# Reading a minibinder interface, swap by swap

Our starting design was a 63-residue minibinder that laid two helices against its target, a DNA starvation/stationary phase protection protein from Verrucomicrobiales.

Target: MAKKKTTQKKKSTSPSIGLSADTRKKACSILNGILSDQHVLYIKTRNFHWNLIGGRFHTLHEHFEEMYNELAVAIDETAERIRMLGGVSPGSMKEFLANATLKEEKGAIIDGDAAIESLLSDHESVAQSLRKDIEKLEEDLGDVGSADFLTALLQKHEQTSWMLRSYLDVSGS

Starting binder: MSREEIEEEIRYAKAYLANLRAIIENIRNDPDLTEEEKAQKAAKPVRKYEKNEKYLAELEAQL

The predicted pose of the binder on its target:
């Protein structure tokens, strides 16, 4: 008489938060792209902070430091959101460069207006990407938690863009 | 610094001060914050405003 094996269903180690495994994977793919652009932007902002011409651009030196410190916080929060969804965050420069839409900037002496224009273009590009990604997360995936998180990031990128653009405006134009 | 460089720094400093003023006003006008919370949240941008206001005055004195 063959002994009947008792099988016990293995408990899932995945999050049980009302999002399917497939949905969580797609949400993590979106977040990986944002996280990758955040790293390129973070390093670019630090590069410009170090390499401003003249050494006397105190205002931009101070403001760029504030900007990359804010990006460091946003980077950590983005990677943690990936983990909350049961994903594994990218963690190497190679992964970030492969997934980023933003382009690196080589280390070189840069003037203030060129640095501002480069960062403004990137912040606006990320804002456009975030707007599209929020729509996908809400309408296609039902991941309202990630959509809300990206909405907060979008507002910060829009504020930074407004501040950067104000440096380039000519009074009375 | 040349005159042109001083004038460029003045332009940046004025824009930064205007941005800091707007941030401070948003904190001070927030109806959801107590006066103690407003003071705490504004402390850093106010310190930056005061520092950069002195810097602007020093730049203008060089012209």
């Amino acid at each position: 008489m063959a002994k009947k094996k008792t099988t016990q269903k293995k408990k899932s180690t995945s999050p049980s938060i009302g999002l399917s495994a497939d949905t969580r994977k797609k949400a993590c793919s979106i977040l990986n792209g944002i996280l990758s652009d955040q790293h390129v932007l973070y390093i670019k902002t630090r590069n410009f902070h170090w390499n401003l011409i003249g050494g006397r651009f105190h205002t931009l030196h101070e403001h760029f430091e504030e900007m990359y410190n804010e990006l460091a916080v946003a980077i950590d929060e983005t990677a943690e959101r990936i983990r909350m969804l049961g994903g594994v965050s990218p963690g190497s420069m190679k992964e970030f460069l492969a997934n980023a839409t933003l382009k690196e900037e080589k280390g070189a002496i840069i003037d203030g207006d060129a640095a501002i224009e480069s960062l403004l273009s990137d912040h606006e590009s990320v804002a456009q990407s975030l707007r599209k990604d929020i729509e996908k997360l809400e309408e296609d995936l039902g991941d309202v938690g990630s959509a809300d998180f990206l909405t907060a990031l979008l507002q910060k990128h829009e504020q930074t863009s407004w501040m950067l653009r104000s440096y380039l405006d000519v009074s009375g134009s | 610094m040349s005159r042109e460089e001083i004038e460029e720094e003045i332009r940046y400093a004025k824009a930064y001060l205007a941005n800091l003023r707007a941030i401070i006003e948003n904190i001070r006008n927030d109806p959801d914050l107590t006066e103690e919370e407003k003071a705490q949240k504004a402390a850093k941008p106010v310190r930056k405003y005061e520092k950069n206001e002195k810097y602007l005055a020093e730049l203008e004195a060089q012209l």

On the binder's first helix, Y12 nestled among target F57, L60, I116 and Y167, with Y16 and N19 continuing along the same face. The second helix brought K48 and K51 to the target's acidic E66 and E62. All binding outcomes here were computed from predicted structures; nothing was measured.

## 1. E9D and A15R

Binder E9 touched target R56 and F57, and binder A15 rested on target Y167. This candidate was dropped, predicted to bind worse. No reliable pose emerged. Either aspartate's shorter reach or arginine's bulk could have been responsible.

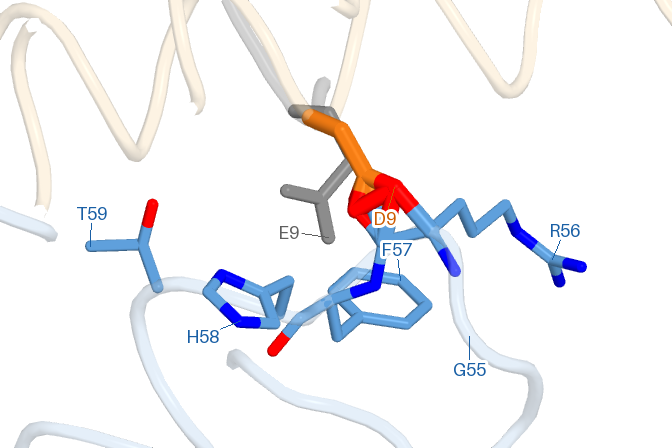
E9D beside target R56, F57 and T59, with the old side chain gray, the new one orange and target residues blue. The close-ups each come from a single predicted structure, whose polar contacts are dashed; only those that persist from model to model count as bonds in the text.

## 2. Y16S and N19D

Binder Y16 lay against target T59, E62, H63 and Y167, while binder N19 met target M163 and S166. Predicted binding fell far short of the running best. The binder could not be placed confidently. Lost aromatic packing, an added negative charge, or both may have hurt.

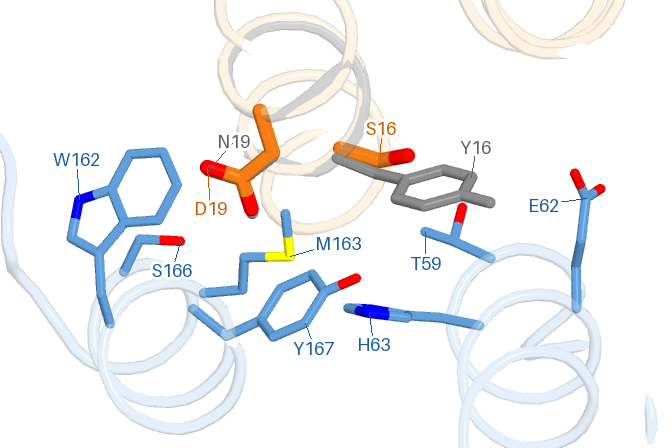
Y16S and N19D, overlaid on the earlier pose, near target E62, H63, M163 and S166.

## 3. Y16R

This swap replaced only binder Y16, whose contacts included a hydrogen bond to target E62. Afterward, the binder was predicted to bind much more weakly. It had no dependable pose, suggesting that in these surroundings a flexible, charged chain could not stand in for the ring.

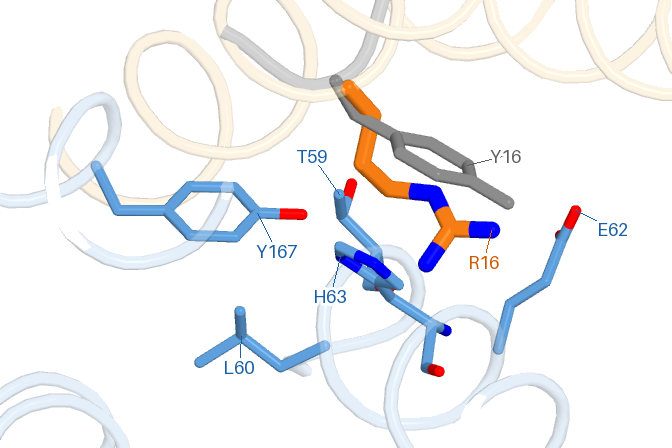
Y16R, overlaid on the earlier pose, near target T59, E62, H63 and Y167.

## 4. Y12Q

Binder Y12 filled a largely hydrophobic patch and hydrogen-bonded to both the side chain and backbone of target D113. With glutamine, binding was expected to fall sharply. No convincing complex formed in the prediction. Glutamine can make hydrogen bonds, but probably lacked the broad surface this patch needed.

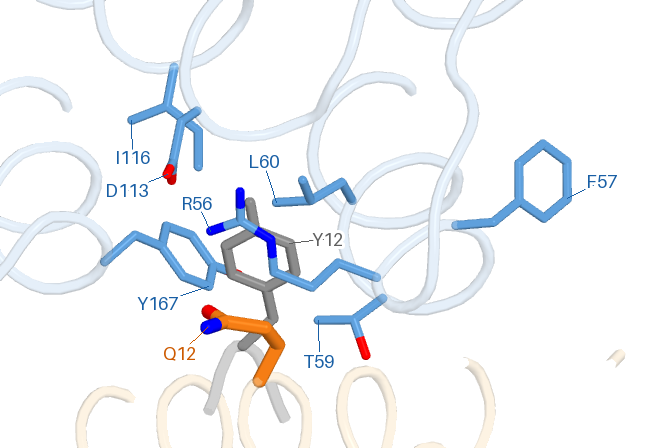
Y12Q among target F57, L60, D113, I116 and Y167.

## 5. E8V

Binder E8 leaned on target F57, with its negative charge close to target D113. The predicted outcome was a large improvement, and this candidate became the running best. Valine kept the F57 contact, and binder Y16 and K48 gained contacts with target E66. The likely benefit was removing repulsion while giving the phenyl ring a nonpolar neighbor.

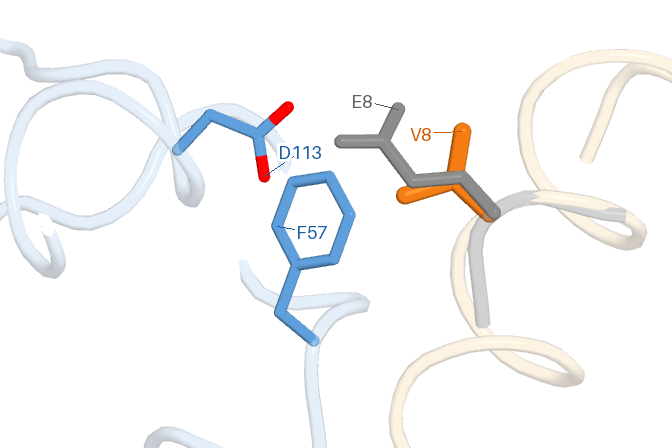
E8V beside target F57 and D113.

## 6. N19Q

Binder N19 touched target M163, hydrogen-bonding to its backbone and to target S166. The variant was a keeper, predicted to bind better, so N19Q joined E8V. Glutamine preserved both bonds and added packing against target W162 and Y167. Its extra methylene apparently outweighed the loss of binder N52's hydrogen bond to target E62.

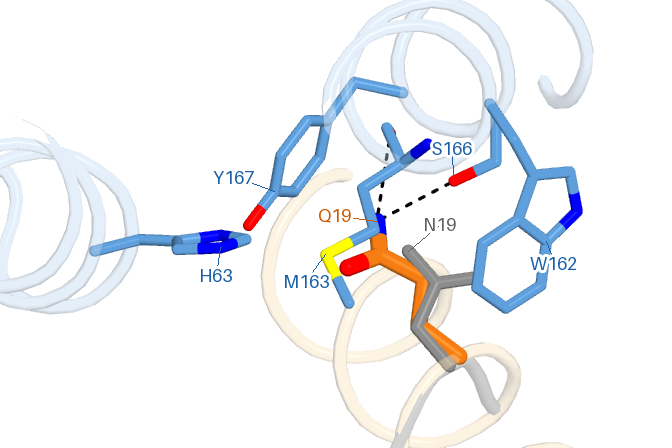
N19Q beside target W162, M163, S166 and Y167.

## 7. Q19Y

Next, tyrosine replaced that binder glutamine, which lay across target W162, M163 and Y167. Modelled binding underperformed the running best. The ring touched target H63, Q159 and M163, but both hydrogen bonds vanished, and binder I23 left M163. Bulk seemed a poor trade for a well-placed amide.

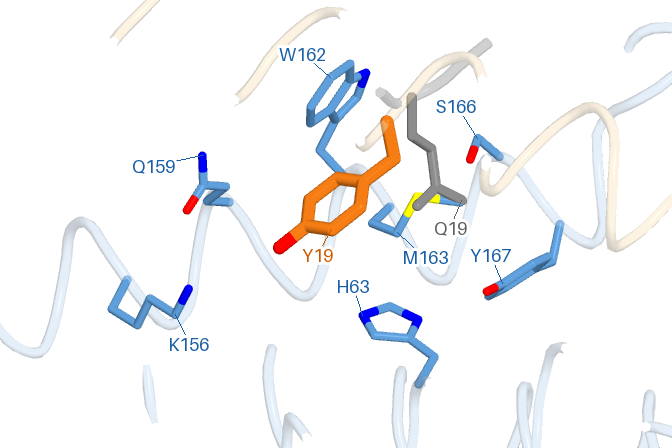
Q19Y among target H63, Q159, W162 and M163.

## 8. Y12L

Binder Y12 still combined packing on target L60, I116 and Y167 with hydrogen bonds to target D113. Following Y12L, predicted binding was far weaker, with no trustworthy pose. Considered alongside glutamine, leucine suggested that neither polarity nor hydrophobicity alone sufficed here; tyrosine supplied both, with longer reach.

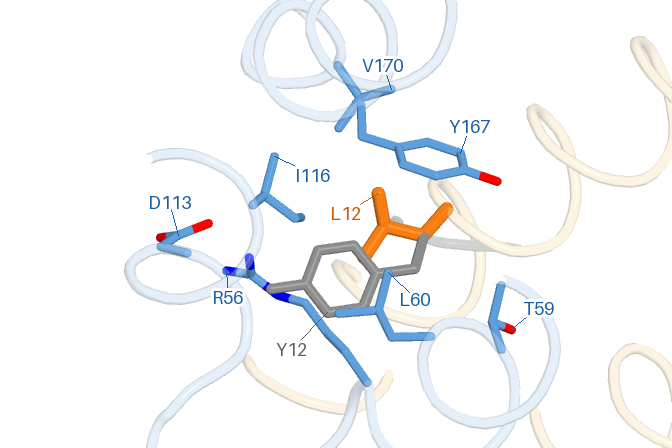
Y12L among target L60, D113, I116 and Y167.

## 9. E9K

In the running best, binder E9 touched target F57 and hydrogen-bonded to the target's H58 and T59 backbone and T59 side chain. For lysine, binding was expected to drop steeply. The pose was uncertain, but a carboxylate can accept hydrogen bonds from backbone NH groups and lysine cannot, which plausibly explained the loss.

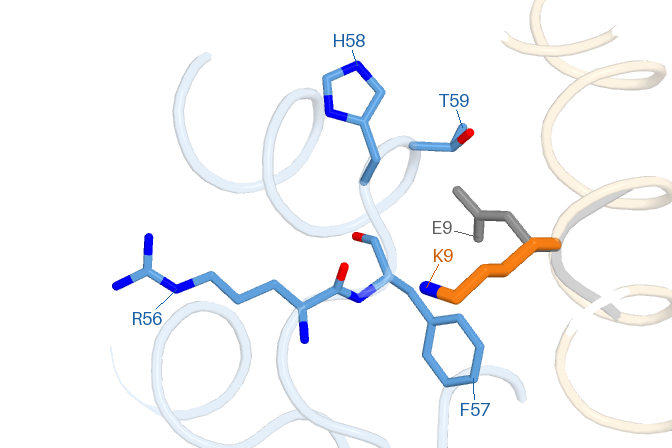
E9K, overlaid on the earlier pose, near target R56, F57, H58 and T59.

## 10. A15V

Binder A15 set its lone methyl group against target Y167. The computed outcome of valine was a loss. It also reached target S166 and V170, but binder R11 lost its bonds to target D113 and Y167, and binder Y16 came off Y167. The branched side chain may have wedged its neighbors away.

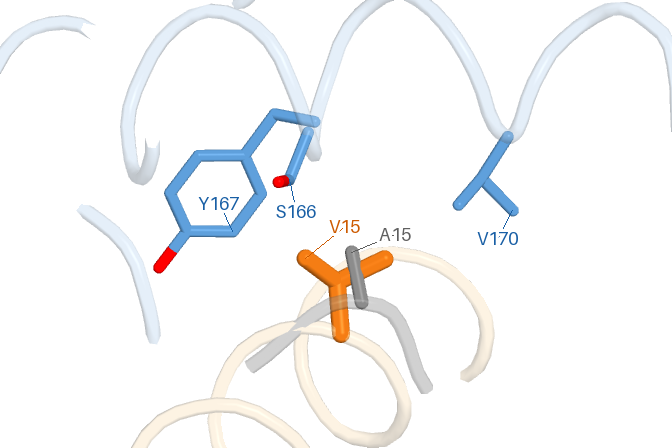
A15V beside target S166, Y167 and V170.

## 11. A15L and Q19K

Both binder residues touched target Y167, and Q19 also hydrogen-bonded to target M163 and S166. This candidate was discarded, predicted to bind far worse. Leucine spread across more target surface, and lysine formed salt bridges with target E66 and E70. However, glutamine's hydrogen bonds disappeared, as did binder R11's links to target D113 and Y167. The new contacts probably displaced better ones, though neither swap could be blamed alone.

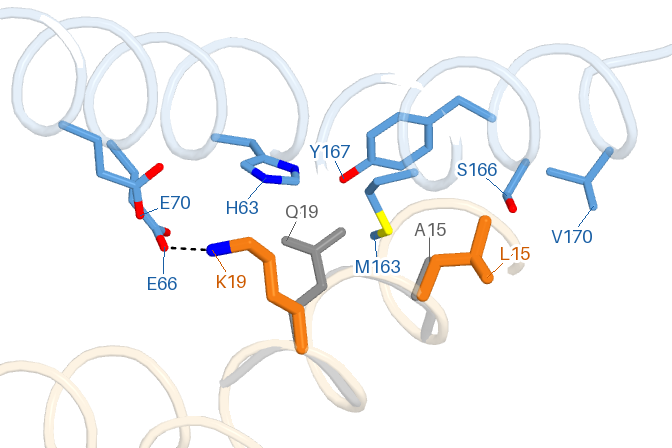
A15L and Q19K near target E66, E70, M163 and Y167, with the old binder overlaid on the new pose.

## 12. Y55S

On the binder's second helix, Y55 rested against target H58. The variant's predicted binding trailed the running best by a wide margin. No settled pose emerged. Serine was presumably too small to cover the histidine, although the tyrosine might also have supported the binder's own fold.

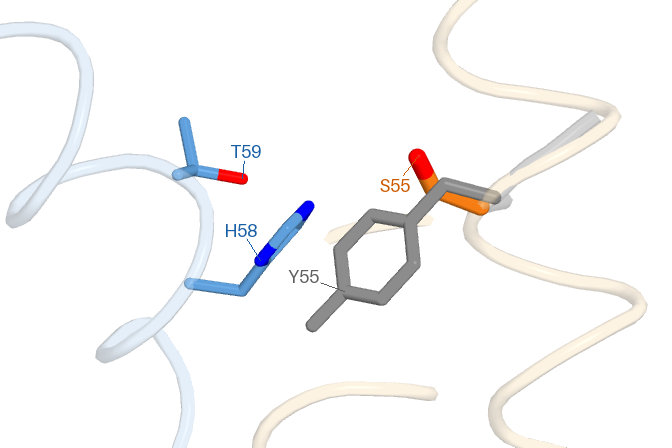
Y55S beside target H58 and T59.

## 13. E9S

Binder E9 reached the target backbone at H58 and T59. With serine there, the binder was modelled to bind much more weakly, and its placement was unreliable. Serine can hydrogen-bond, but likely lacked the length and charge to do glutamate's job.

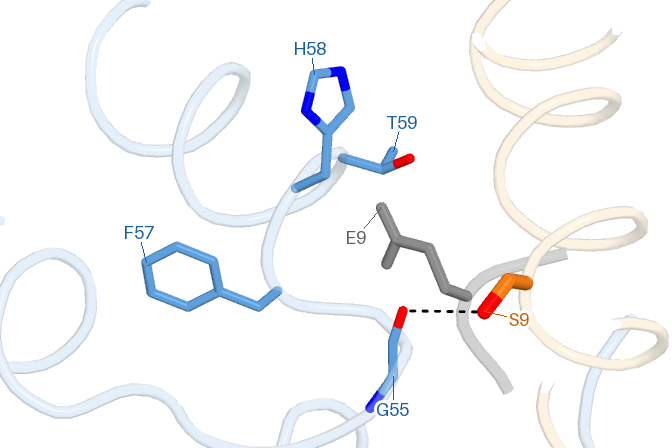
E9S beside target F57, H58 and T59.

## 14. E9F

Besides making hydrogen bonds, binder E9 lay against the ring of target F57. For phenylalanine, binding was expected to fall a long way. There was no credible pose to inspect. Any pairing of rings apparently could not repay the lost polar contacts.

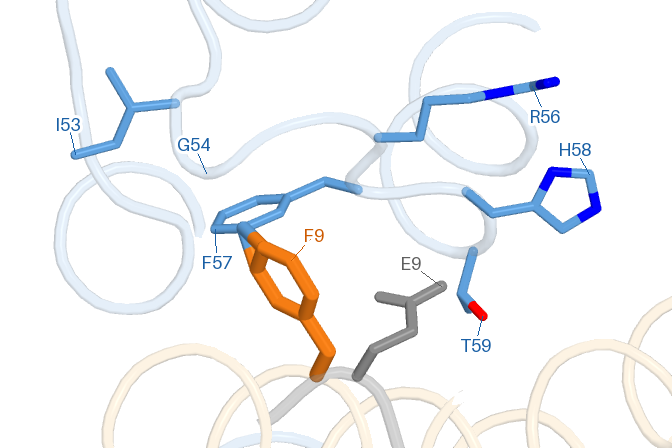
E9F beside target R56, F57, H58 and T59.

## 15. Q19H and K51E

Binder Q19 engaged target W162, M163, S166 and Y167, while binder K51 formed a salt bridge with target E62. The predicted result was a loss. Histidine kept both hydrogen bonds but not the Y167 contact, and binder A22 and I23 lost their packing. Binder E51 found no steady partner. Poorer packing, the charge reversal, or both could have contributed.

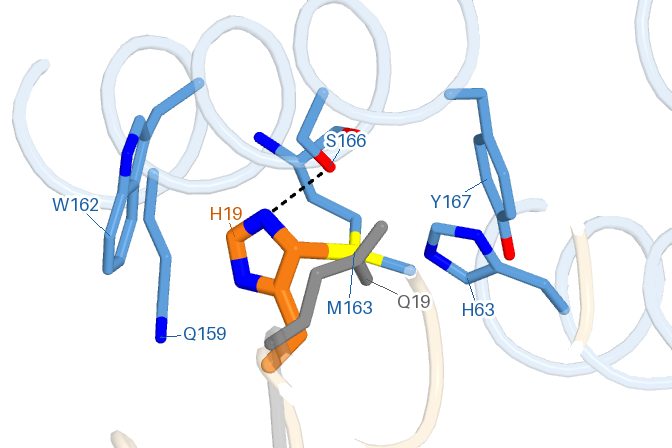
Q19H beside target W162, M163, S166 and Y167.

## 16. A13S

Binder A13 only grazed target T59. The prediction was no gain, no loss, and the running best kept alanine. Serine made the same glancing contact, so its hydroxyl probably had little to engage.

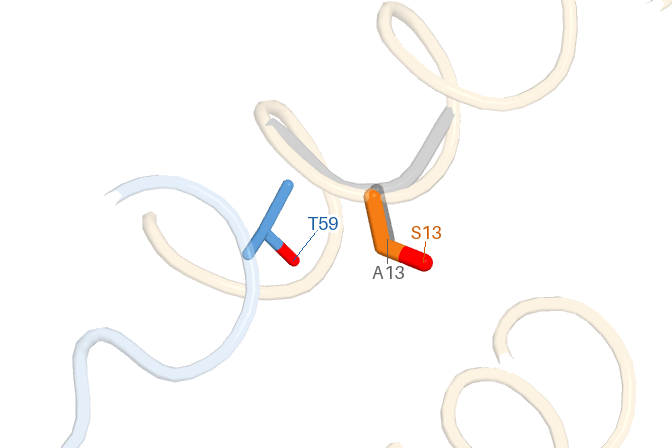
A13S beside target T59.

## 17. E5L and Y16L

Binder E5 brushed target F57; binder Y16 lay against target T59, H63 and Y167 and now hydrogen-bonded to target E66. Computed binding fell far below the running best, with no clear pose. Leucine could not supply tyrosine's hydrogen bond, a plausible cause, but E5L's share remained unknown.

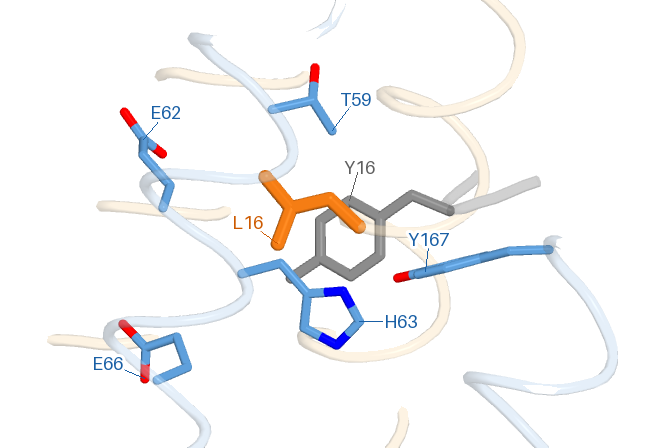
Y16L among target T59, H63, E66 and Y167.

## 18. Y16R and N52Q

Binder Y16 reached target E66 with its hydroxyl, while binder N52 had no consistent target partner. Following these swaps, the binder was predicted to bind more strongly, and both were carried forward. Arginine retained packing on target T59, H63 and Y167, hydrogen-bonded to H63 and formed a salt bridge with E66. Glutamine hydrogen-bonded to T59.

Remember that Y16R alone had fared much worse in the starting design. Here it had N52Q, E8V and N19Q for company, and any of them might have helped it fit.

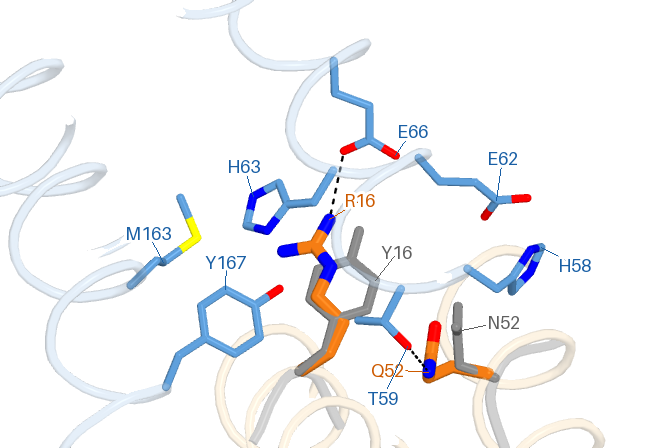
Y16R and N52Q among target T59, H63, E66 and Y167.

## 19. E5D

Binder E5 now formed a salt bridge with target R56. With aspartate, binding was expected to hold about level, and the swap was not kept. The bridge survived, with some added packing on R56, suggesting that either acid could reach this flexible partner.

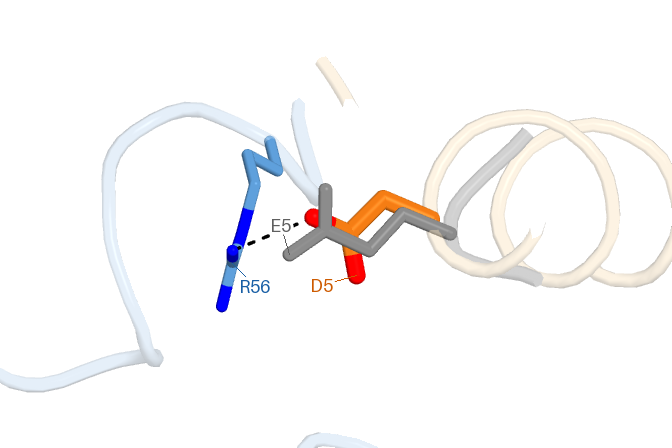
E5D beside target R56.

## What the predictions favored

The overall best was candidate 18, carrying E8V, Y16R, N19Q and N52Q. It had a confidently modelled interface and was predicted to bind far better than the start.

Final binder: MSREEIEVEIRYAKARLAQLRAIIENIRNDPDLTEEEKAQKAAKPVRKYEKQEKYLAELEAQL

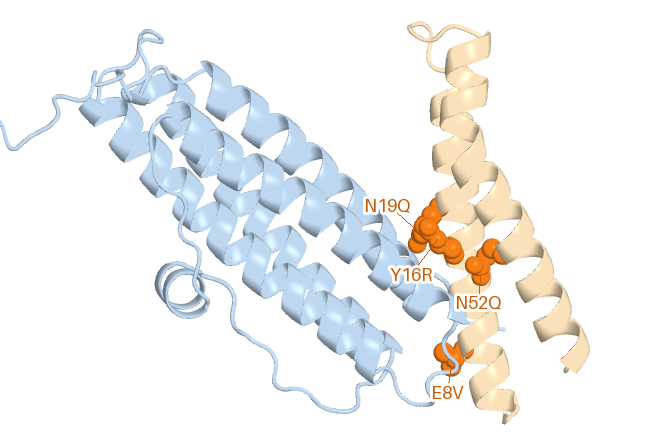
The final complex, with the target pale blue, the binder pale orange and side chains that differ from the start as orange spheres.

So what did this target want? The predictions favored keeping three binder residues: E9 to hydrogen-bond to the target backbone around H58, Y12 to fill the hydrophobic patch while reaching target D113, and Y55 to cover target H58. Every candidate that replaced one of them lost ground.

Around those, the predictions favored nonpolar valine at binder position 8, small alanine at 15, and glutamine at 19, where it combined packing with hydrogen bonding. Position 16 suited a long side chain with a polar tip: tyrosine, or arginine in the company of the other retained swaps. The best design also paired binder Q52 with target T59, and binder lysines 48 and 51 with target E66 and E62, though none was tested alone. Binder positions 5 and 13 tolerated conservative swaps.

The predictions argued against an acid beside target D113, extra bulk at binder position 15, and giving up well-placed hydrogen bonds just to touch more of the target.